Mutating a minibinder against a hemerythrin family protein

The target is a hemerythrin family protein from a Deltaproteobacteria bacterium, possibly a single domain of it.

Target sequence: MKVEWQEYLSVGVEEIDRQHKLLIEKYNAFFTAYSEGRATEEVIRLLGFLEEYVMLHFADEERLQQRIGFPDYQKHRQQHQELARRVAELKERLESQGTDPGLVASTGLLLTGWLIEHISVMDRAIGRFVREVKDRGNQ

Starting binder: MRMTKEEFKELAKEIGEKYGLPKEKYEALQKEVEKYDDDDELRYVVFPLALYMLVFRLGLRGNSPKEVAEEVAEKYESR

Structure prediction before any mutation:
Amino acid sequence: MKVEWQEYLSVGVEEIDRQHKLLIEKYNAFFTAYSEGRATEEVIRLLGFLEEYVMLHFADEERLQQRIGFPDYQKHRQQHQELARRVAELKERLESQGTDPGLVASTGLLLTGWLIEHISVMDRAIGRFVREVKDRGNQ
Amino acid sequence: MRMTKEEFKELAKEIGEKYGLPKEKYEALQKEVEKYDDDDELRYVVFPLALYMLVFRLGLRGNSPKEVAEEVAEKYESR
Repeated sequence: MKVEWQEYLSVGVEEIDRQHKLLIEKYNAFFTAYSEGRATEEVIRLLGFLEEYVMLHFADEERLQQRIGFPDYQKHRQQHQELARRVAELKERLESQGTDPGLVASTGLLLTGWLIEHISVMDRAIGRFVREVKDRGNQ
Repeated sequence: MRMTKEEFKELAKEIGEKYGLPKEKYEALQKEVEKYDDDDELRYVVFPLALYMLVFRLGLRGNSPKEVAEEVAEKYESR
């Protein structure tokens, strides 16, 4: 039971597609460690790698959105900032309050909900807009 | 062999009730998957992620992630 990259998930931008493939890979590694009951310290370390990569991805995606004039750029940036803030808060609690399985599960739930929305709704909207811009440029 | 939306909803209810997840919480997952067309996105992206959310929600309530995940995987693969 793993999330699998599918070609229809492509947004037509090679670097962004590559980042999405790596996000899926890192997310699956995090969930696999959690669901196998591996040590909480190892699960938190995998979560940290995933979080770091998500933030790099946000920066690259925001640069693309600005470059192409994506109409919902501000809305997407605000959603990215809100996720980053919530994840940082949960990570700080994990580090300061000792390992708590509930905090790991809460962070996992937050990232899963974001990944569903990001891949299924938001990045498809960006892909449609990128294609429309290219089509207008060729006309 | 491929899970349908109805099979997903049955699995979410069965696991949710067994492990004491409030009806509201597993019904939310059932409603989420209804938003998607019956295509490869549903099967290869949405169902796995929705099942992961079920496992995390049960872990948040103090259930063993390993025990829950093993039962979810067994039922998912048997469909």

All structures and effects on binding described here are computed predictions, presumably reasonable guesses, and none has been measured.

Round 1. L42M changes a leucine in the binder's third helix that has no consistent contact with the target. The mutation is expected to enhance affinity and is kept. Met42 rests against the target's Tyr8, Leu9, Ile119, Ser120 and Arg124, although the binder's Tyr44 lets go of target Glu4, and its Pro48 of target Lys2. A longer, unbranched side chain probably reaches a surface that leucine cannot.

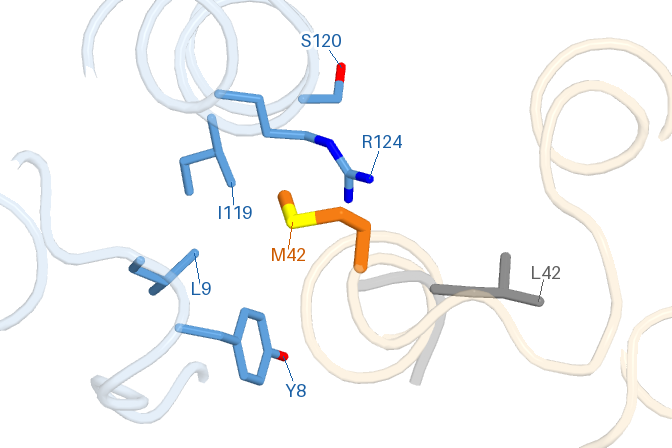
L42M beside target Tyr8, Leu9, Ile119, Ser120 and Arg124, with the old binder laid onto the new pose, the old side chain gray, the new one orange and target residues blue. Here and below, any dashes link polar atoms that lie close in one sampled model; the description keeps to bonds found in a majority of the models.

Round 2. V55W enlarges a third-helix valine that lies against the target's Phe31. The variant is expected to be a much weaker binder and is dropped. Trp55 still meets Phe31, but among other changes the binder's Tyr36, Tyr52 and Ala69 lose target Ser120, Met1 and Ser35, respectively. Such scattered losses suggest that the large ring props the surfaces apart.

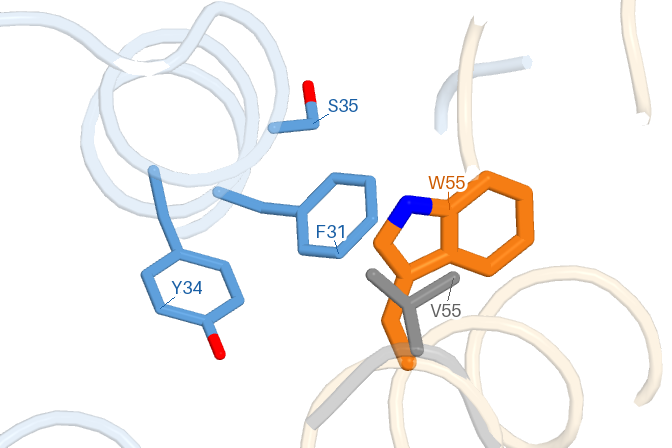
V55W with target Phe31, Tyr34 and Ser35.

Round 3. M53F puts an aromatic ring in the same helix, where methionine covers the target's Leu109, Thr112, Gly113 and Ile116. This is predicted to be very damaging. Phe53 keeps those partners except Ile116, while the binder's Tyr36 and Met42 come away from target Ser120, and Met42 from Arg124 too. A rigid ring may be unable to lie as close to the target helix as a flexible chain does.

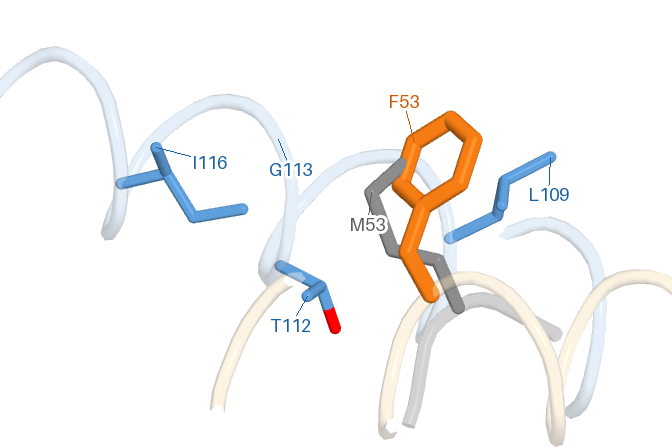
M53F with target Leu109, Thr112, Gly113 and Ile116.

Round 4. V55D gives a negative charge to the binder position where valine touches target Phe31. It is expected to reduce affinity sharply. No reliable bound arrangement emerges, so there are no new contacts to read. Burying a carboxylate against an aromatic ring is probably costly, and aspartate is also a poor helix former.

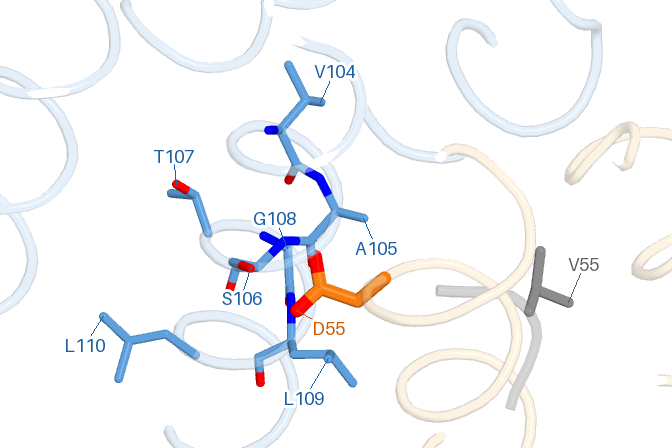
V55D laid onto the earlier design's pose, with target residues Val104 through Leu110.

Round 5. M42I substitutes a branched side chain for the methionine spanning target Tyr8, Leu9, Ile119, Ser120 and Arg124. The change is expected to hurt, so methionine stays. Ile42 gains a backbone hydrogen bond to Tyr8, but lies against only Tyr8 and Ile119. Taken with the original leucine, this suggests that the site rewards reach, and that hydrophobicity alone is insufficient.

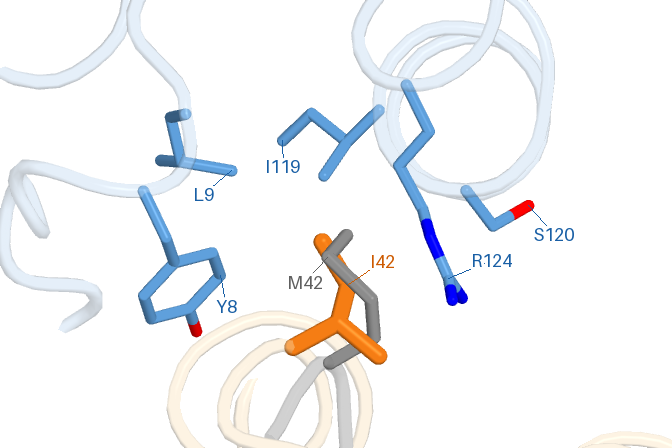
M42I with target Tyr8, Leu9, Ile119, Ser120 and Arg124.

Round 6. R57M removes the charge from a third-helix arginine that leans on the target's Leu109. The prediction is that this is very harmful, and it is discarded. Met57 only grazes Leu109, a small change that hardly explains so large an effect. The position may prefer a polar tip that can face water.

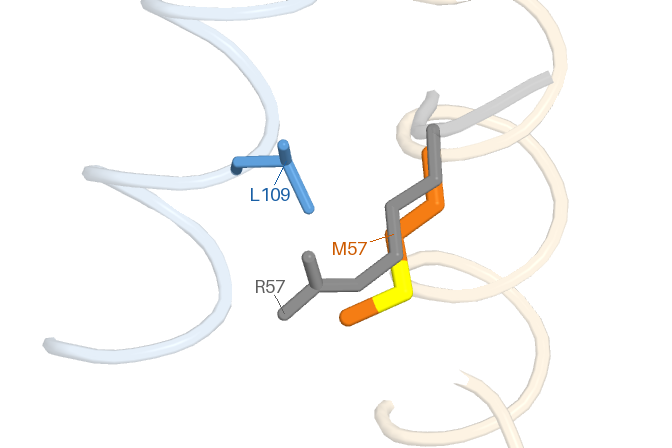
R57M with target Leu109.

Round 7. Y52N shortens a third-helix tyrosine that hydrogen bonds to the backbone of target Met1, Lys2 and Val3 and sits against Met1, Val3, Tyr27 and Phe31. The mutation is predicted to be advantageous and joins L42M in the best design so far. Asn52 retains the Met1 hydrogen bond, touches Met1 and Phe31, and forms a hydrogen bond to Tyr27; the binder's Val72 loses target Met1. A compact amide may satisfy these polar groups with less crowding.

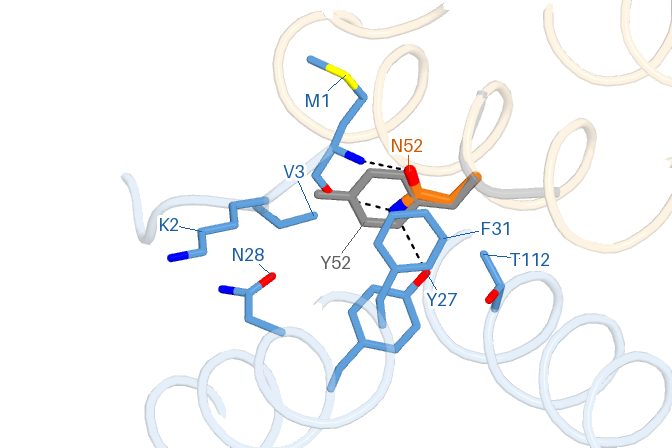
Y52N with target Met1, Lys2, Val3, Tyr27, Asn28, Phe31 and Thr112.

Round 8. L60G strips the side chain from a third-helix leucine that rests on target Gly102, Ala105 and Ser106. A much weaker binder is expected, and leucine remains. The variant cannot be placed on the target with confidence. These small target residues probably need a substantial side chain to cover them, and glycine may also loosen the binder's helix.

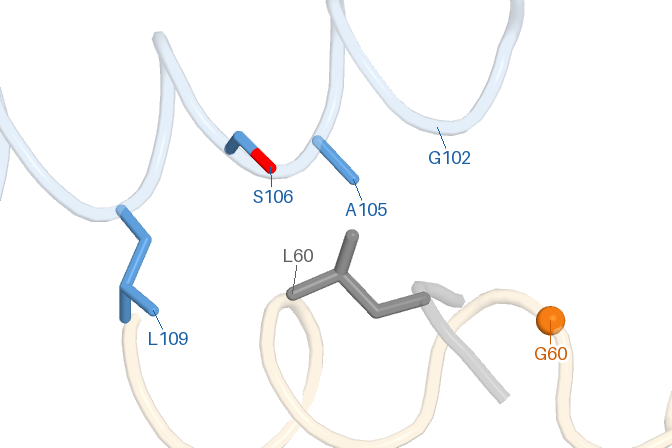
L60G laid onto the earlier design's pose, with target Gly102, Ala105, Ser106 and Leu109.

Round 9. E41D trims a third-helix glutamate that touches target Tyr8 and hydrogen bonds to it through the binder's backbone. It is predicted to be tolerated, with no gain, and is not adopted. Asp41 preserves both interactions, and the binder's Val45 now also meets Tyr8. A bond made by the backbone presumably depends little on side-chain length.

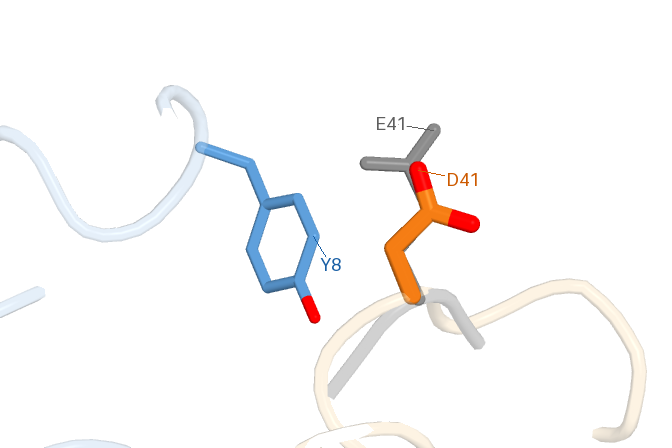
E41D with target Tyr8.

Round 10. P65Y replaces a proline in the binder's fourth helix that sits against target Tyr34. This is expected to reduce affinity, so proline is retained. Tyr65 reaches no partner beyond Tyr34, and the binder's Tyr36 loses target Ser120. The contacts give no clear cause, though proline may help shape the start of this helix.

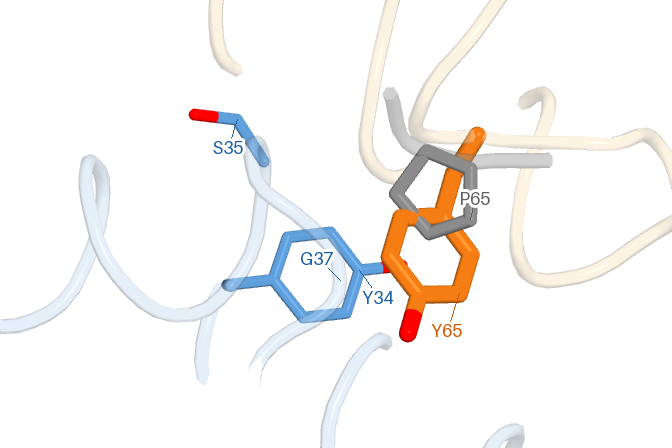
P65Y with target Tyr34, Ser35 and Gly37.

Round 11. K66R exchanges positive side chains in the fourth helix, where lysine lies against the target's Glu36. The swap is predicted to be harmless but no improvement, and lysine stays. Arg66 keeps that contact and shows a hydrogen bond between its backbone and that of target Ser35. Either long, basic residue seems to suit this acidic neighbor.

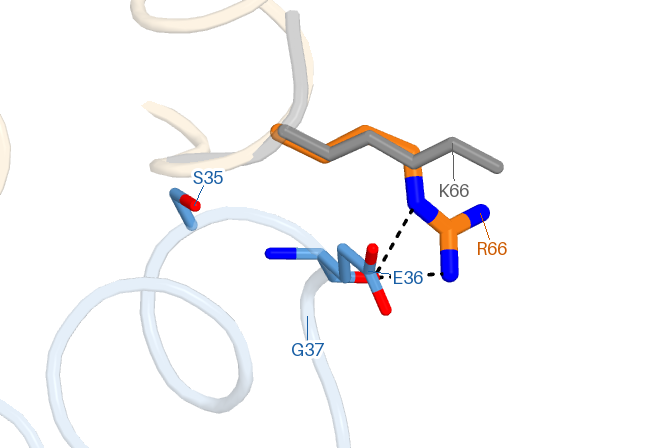
K66R with target Ser35, Glu36 and Gly37.

Round 12. N52M puts a nonpolar chain in place of the asparagine that hydrogen bonds to target Met1 and Tyr27 and touches Met1 and Phe31. It is expected to hurt badly and is dropped. Met52 holds only Phe31, the binder shifts, and its Met53 and Tyr76 lose target Gly113 and Met1, respectively. Tyrosine and asparagine both hydrogen bond here, so that ability probably helps fix the binder's position.

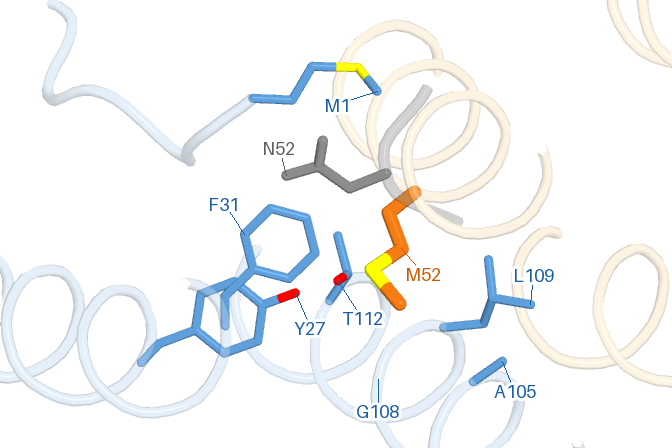
N52M with target Met1, Tyr27, Phe31, Ala105, Gly108, Leu109 and Thr112.

Round 13. V45T/P48V/R57Q alters the third helix where Val45 touches target Leu9 and Ile119, Pro48 touches target Met1, and Arg57 touches target Leu109. The combination is expected to be a stronger binder and is carried forward. All those contacts survive, Thr45 adds a hydrogen bond to target Tyr8, and Val48 also reaches target Val3. The binder's Glu41 gives up its hydrogen bond to Tyr8, and Asn52 no longer nestles against Met1. The added hydroxyl, a more regular helix without proline, or the neutral but polar Gln57 could each contribute; their effects cannot be separated.

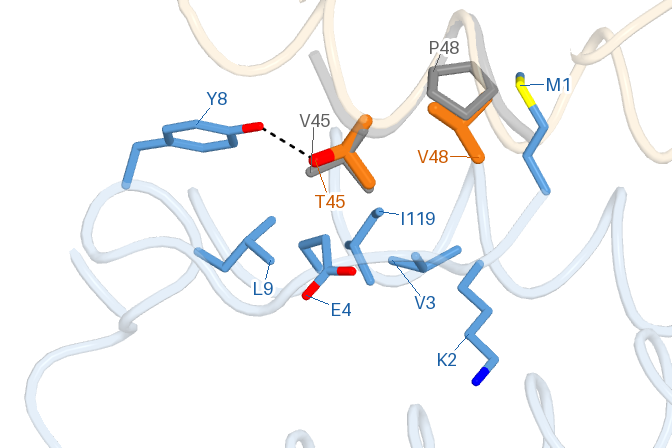
V45T/P48V with target Met1, Lys2, Val3, Glu4, Tyr8, Leu9 and Ile119.

Round 14. M1S changes the binder's own first residue, in a loop with no lasting target contact. Affinity is expected to stay about the same, and the mutation is not kept. Ser1 finds no steady partner either, so this terminus probably contributes little to the interface.

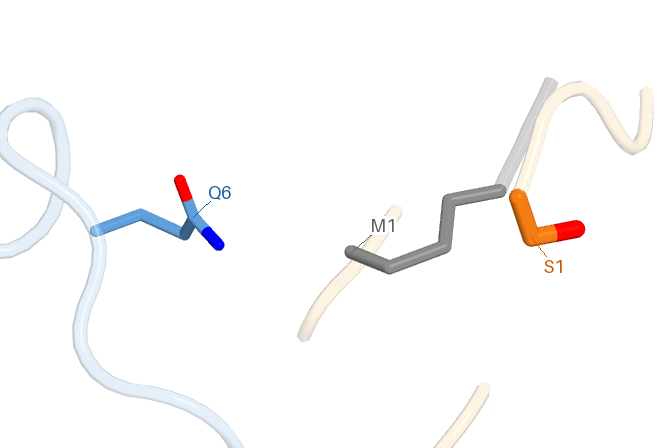
M1S in the binder, with target Gln6.

Round 15. E32N/M53L/F56M combines changes in the second and third helices. Glu32 brushes target Ile116, Met53 covers target Leu109, Thr112 and Gly113, and Phe56 lies among target Phe30, Phe31, Tyr34, Ala105, Gly108 and Leu109. The set is predicted to be tolerated, without benefit, and is not adopted. Asn32 has no stable contact, Leu53 trades Gly113 for Ile116, and Met56 trades Ala105 for Thr112. The binder's Lys35 gains a salt bridge to target Glu117, while Met42 and Val48 lose target Tyr8 and Val3, respectively. Gains and losses may roughly cancel.

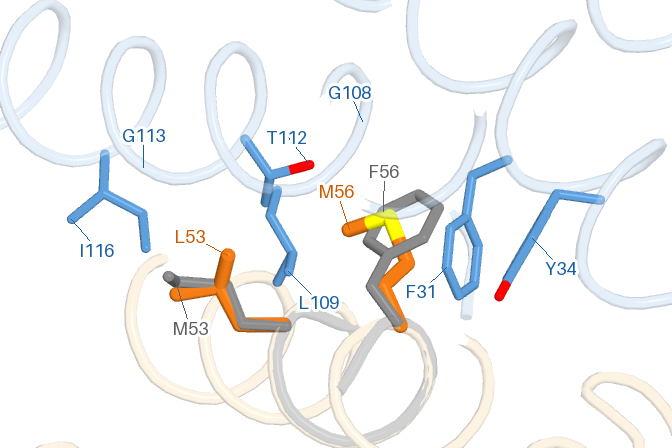
M53L/F56M with target Phe31, Tyr34, Gly108, Leu109, Thr112, Gly113 and Ile116.

Round 16. T45S/M53A/F56L shrinks Thr45, which hydrogen bonds to target Tyr8 and touches Leu9 and Ile119, along with Met53 and Phe56, whose partners are as in round 15. Together these are predicted to be harmless, though not helpful, and the best design so far stands. Ser45 keeps the hydrogen bond but lies against only Tyr8, Ala53 just skims Leu109 and Thr112, and Leu56 retains phenylalanine's partners except Ala105. Position 53 apparently accepts lost bulk more readily than an added ring, at least in this combination.

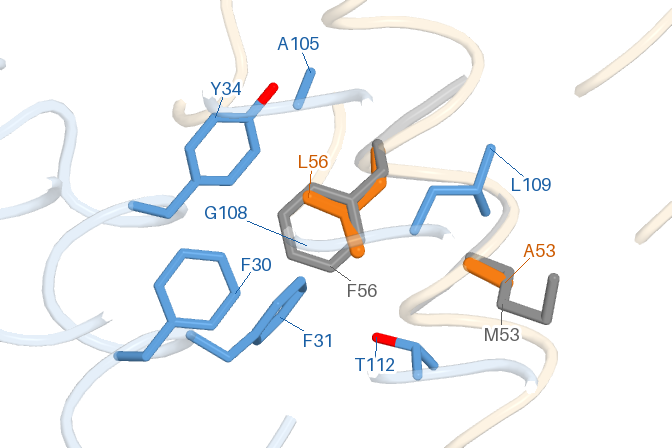
M53A/F56L with target Phe30, Phe31, Tyr34, Ala105, Gly108, Leu109 and Thr112.

Round 17. F56V alone reduces the binder's phenylalanine in the pocket formed by target Phe30, Phe31, Tyr34, Ala105, Gly108 and Leu109. The mutation is predicted to be damaging and is discarded. Val56 misses Phe30 and Gly108, which phenylalanine, methionine and leucine all reach. The pocket therefore seems to need length more than an aromatic ring.

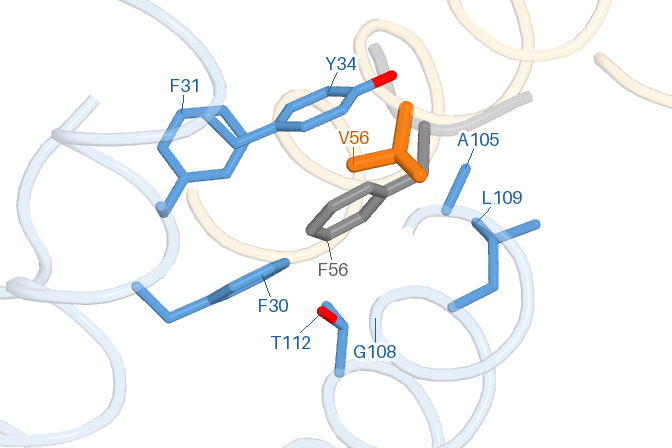
F56V with target Phe30, Phe31, Tyr34, Ala105, Gly108, Leu109 and Thr112.

Round 18. M1G/N52F/M53W changes the binder's unengaged first residue, the asparagine that hydrogen bonds to target Met1 and Tyr27 beside Phe31, and the methionine over target Leu109, Thr112 and Gly113. The variant is expected to be a far weaker binder and is dropped. The binder shifts: Phe52 meets target Tyr27, Phe31, Gly108, Leu109 and Thr112, Trp53 moves to target Met1, and Gly1 grazes target Gly102. Binder Thr45, Val46 and Val48 lose target Leu9, Ile116 and Met1, respectively. No single mutation can be blamed, but lost hydrogen bonds at 52 and a ring at 53 echo rounds 12 and 3.

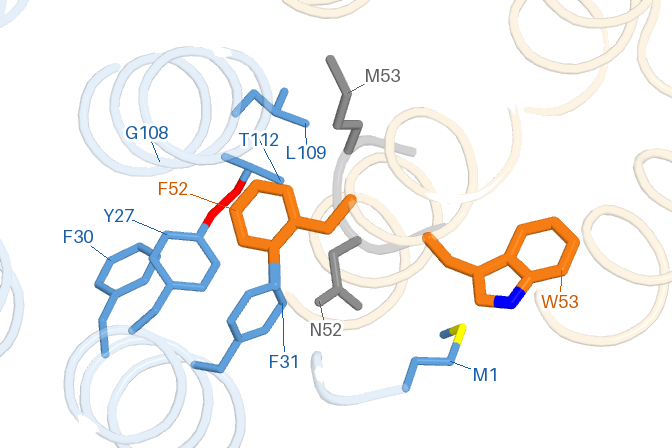
N52F/M53W with target Met1, Tyr27, Phe30, Phe31, Gly108, Leu109 and Thr112.

The best design overall comes from round 13 and carries L42M/V45T/P48V/Y52N/R57Q. It is expected to be a much stronger binder than the starting design, and its interface is predicted with confidence.

Final binder: MRMTKEEFKELAKEIGEKYGLPKEKYEALQKEVEKYDDDDEMRYTVFVLALNMLVFQLGLRGNSPKEVAEEVAEKYESR

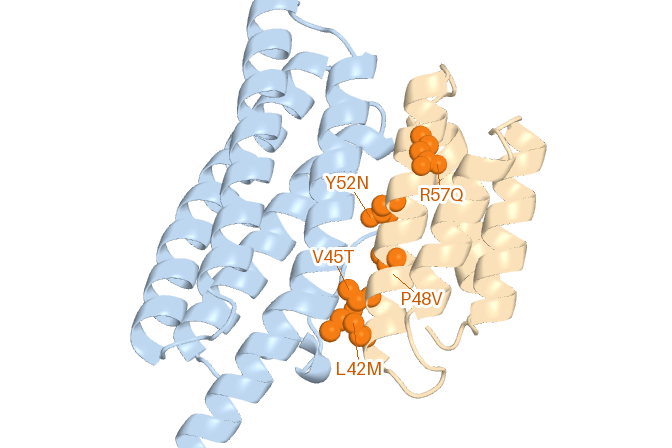
The whole final complex, with the target pale blue, the binder pale orange and side chains that differ from the start as orange spheres.

The predictions favor a binder whose third helix carries most of the interface. At position 42 they favor a long, flexible methionine reaching across target Tyr8, Leu9 and Ile119 toward Ser120 and Arg124. Position 52 suits a compact polar residue that hydrogen bonds to target Tyr27 and the Met1 backbone. Position 55 suits a small hydrophobe against target Phe31, position 56 a hydrophobe long enough to reach target Phe30 and Gly108, and position 60 a leucine covering target Gly102 and Ala105. Binder Leu49, never varied, lies among target Val3, Tyr27, Thr112, Leu115 and Ile116. Thr45, Val48 and Gln57 are favored as a group, while binder positions 1, 41 and 66 accept the substitutions tried.

The predictions disfavor branched chains at 42, purely nonpolar residues at 52, aromatic rings at 53, and either great bulk or negative charge at 55. They also argue against valine at 56, methionine at 57, glycine at 60 and tyrosine in place of Pro65.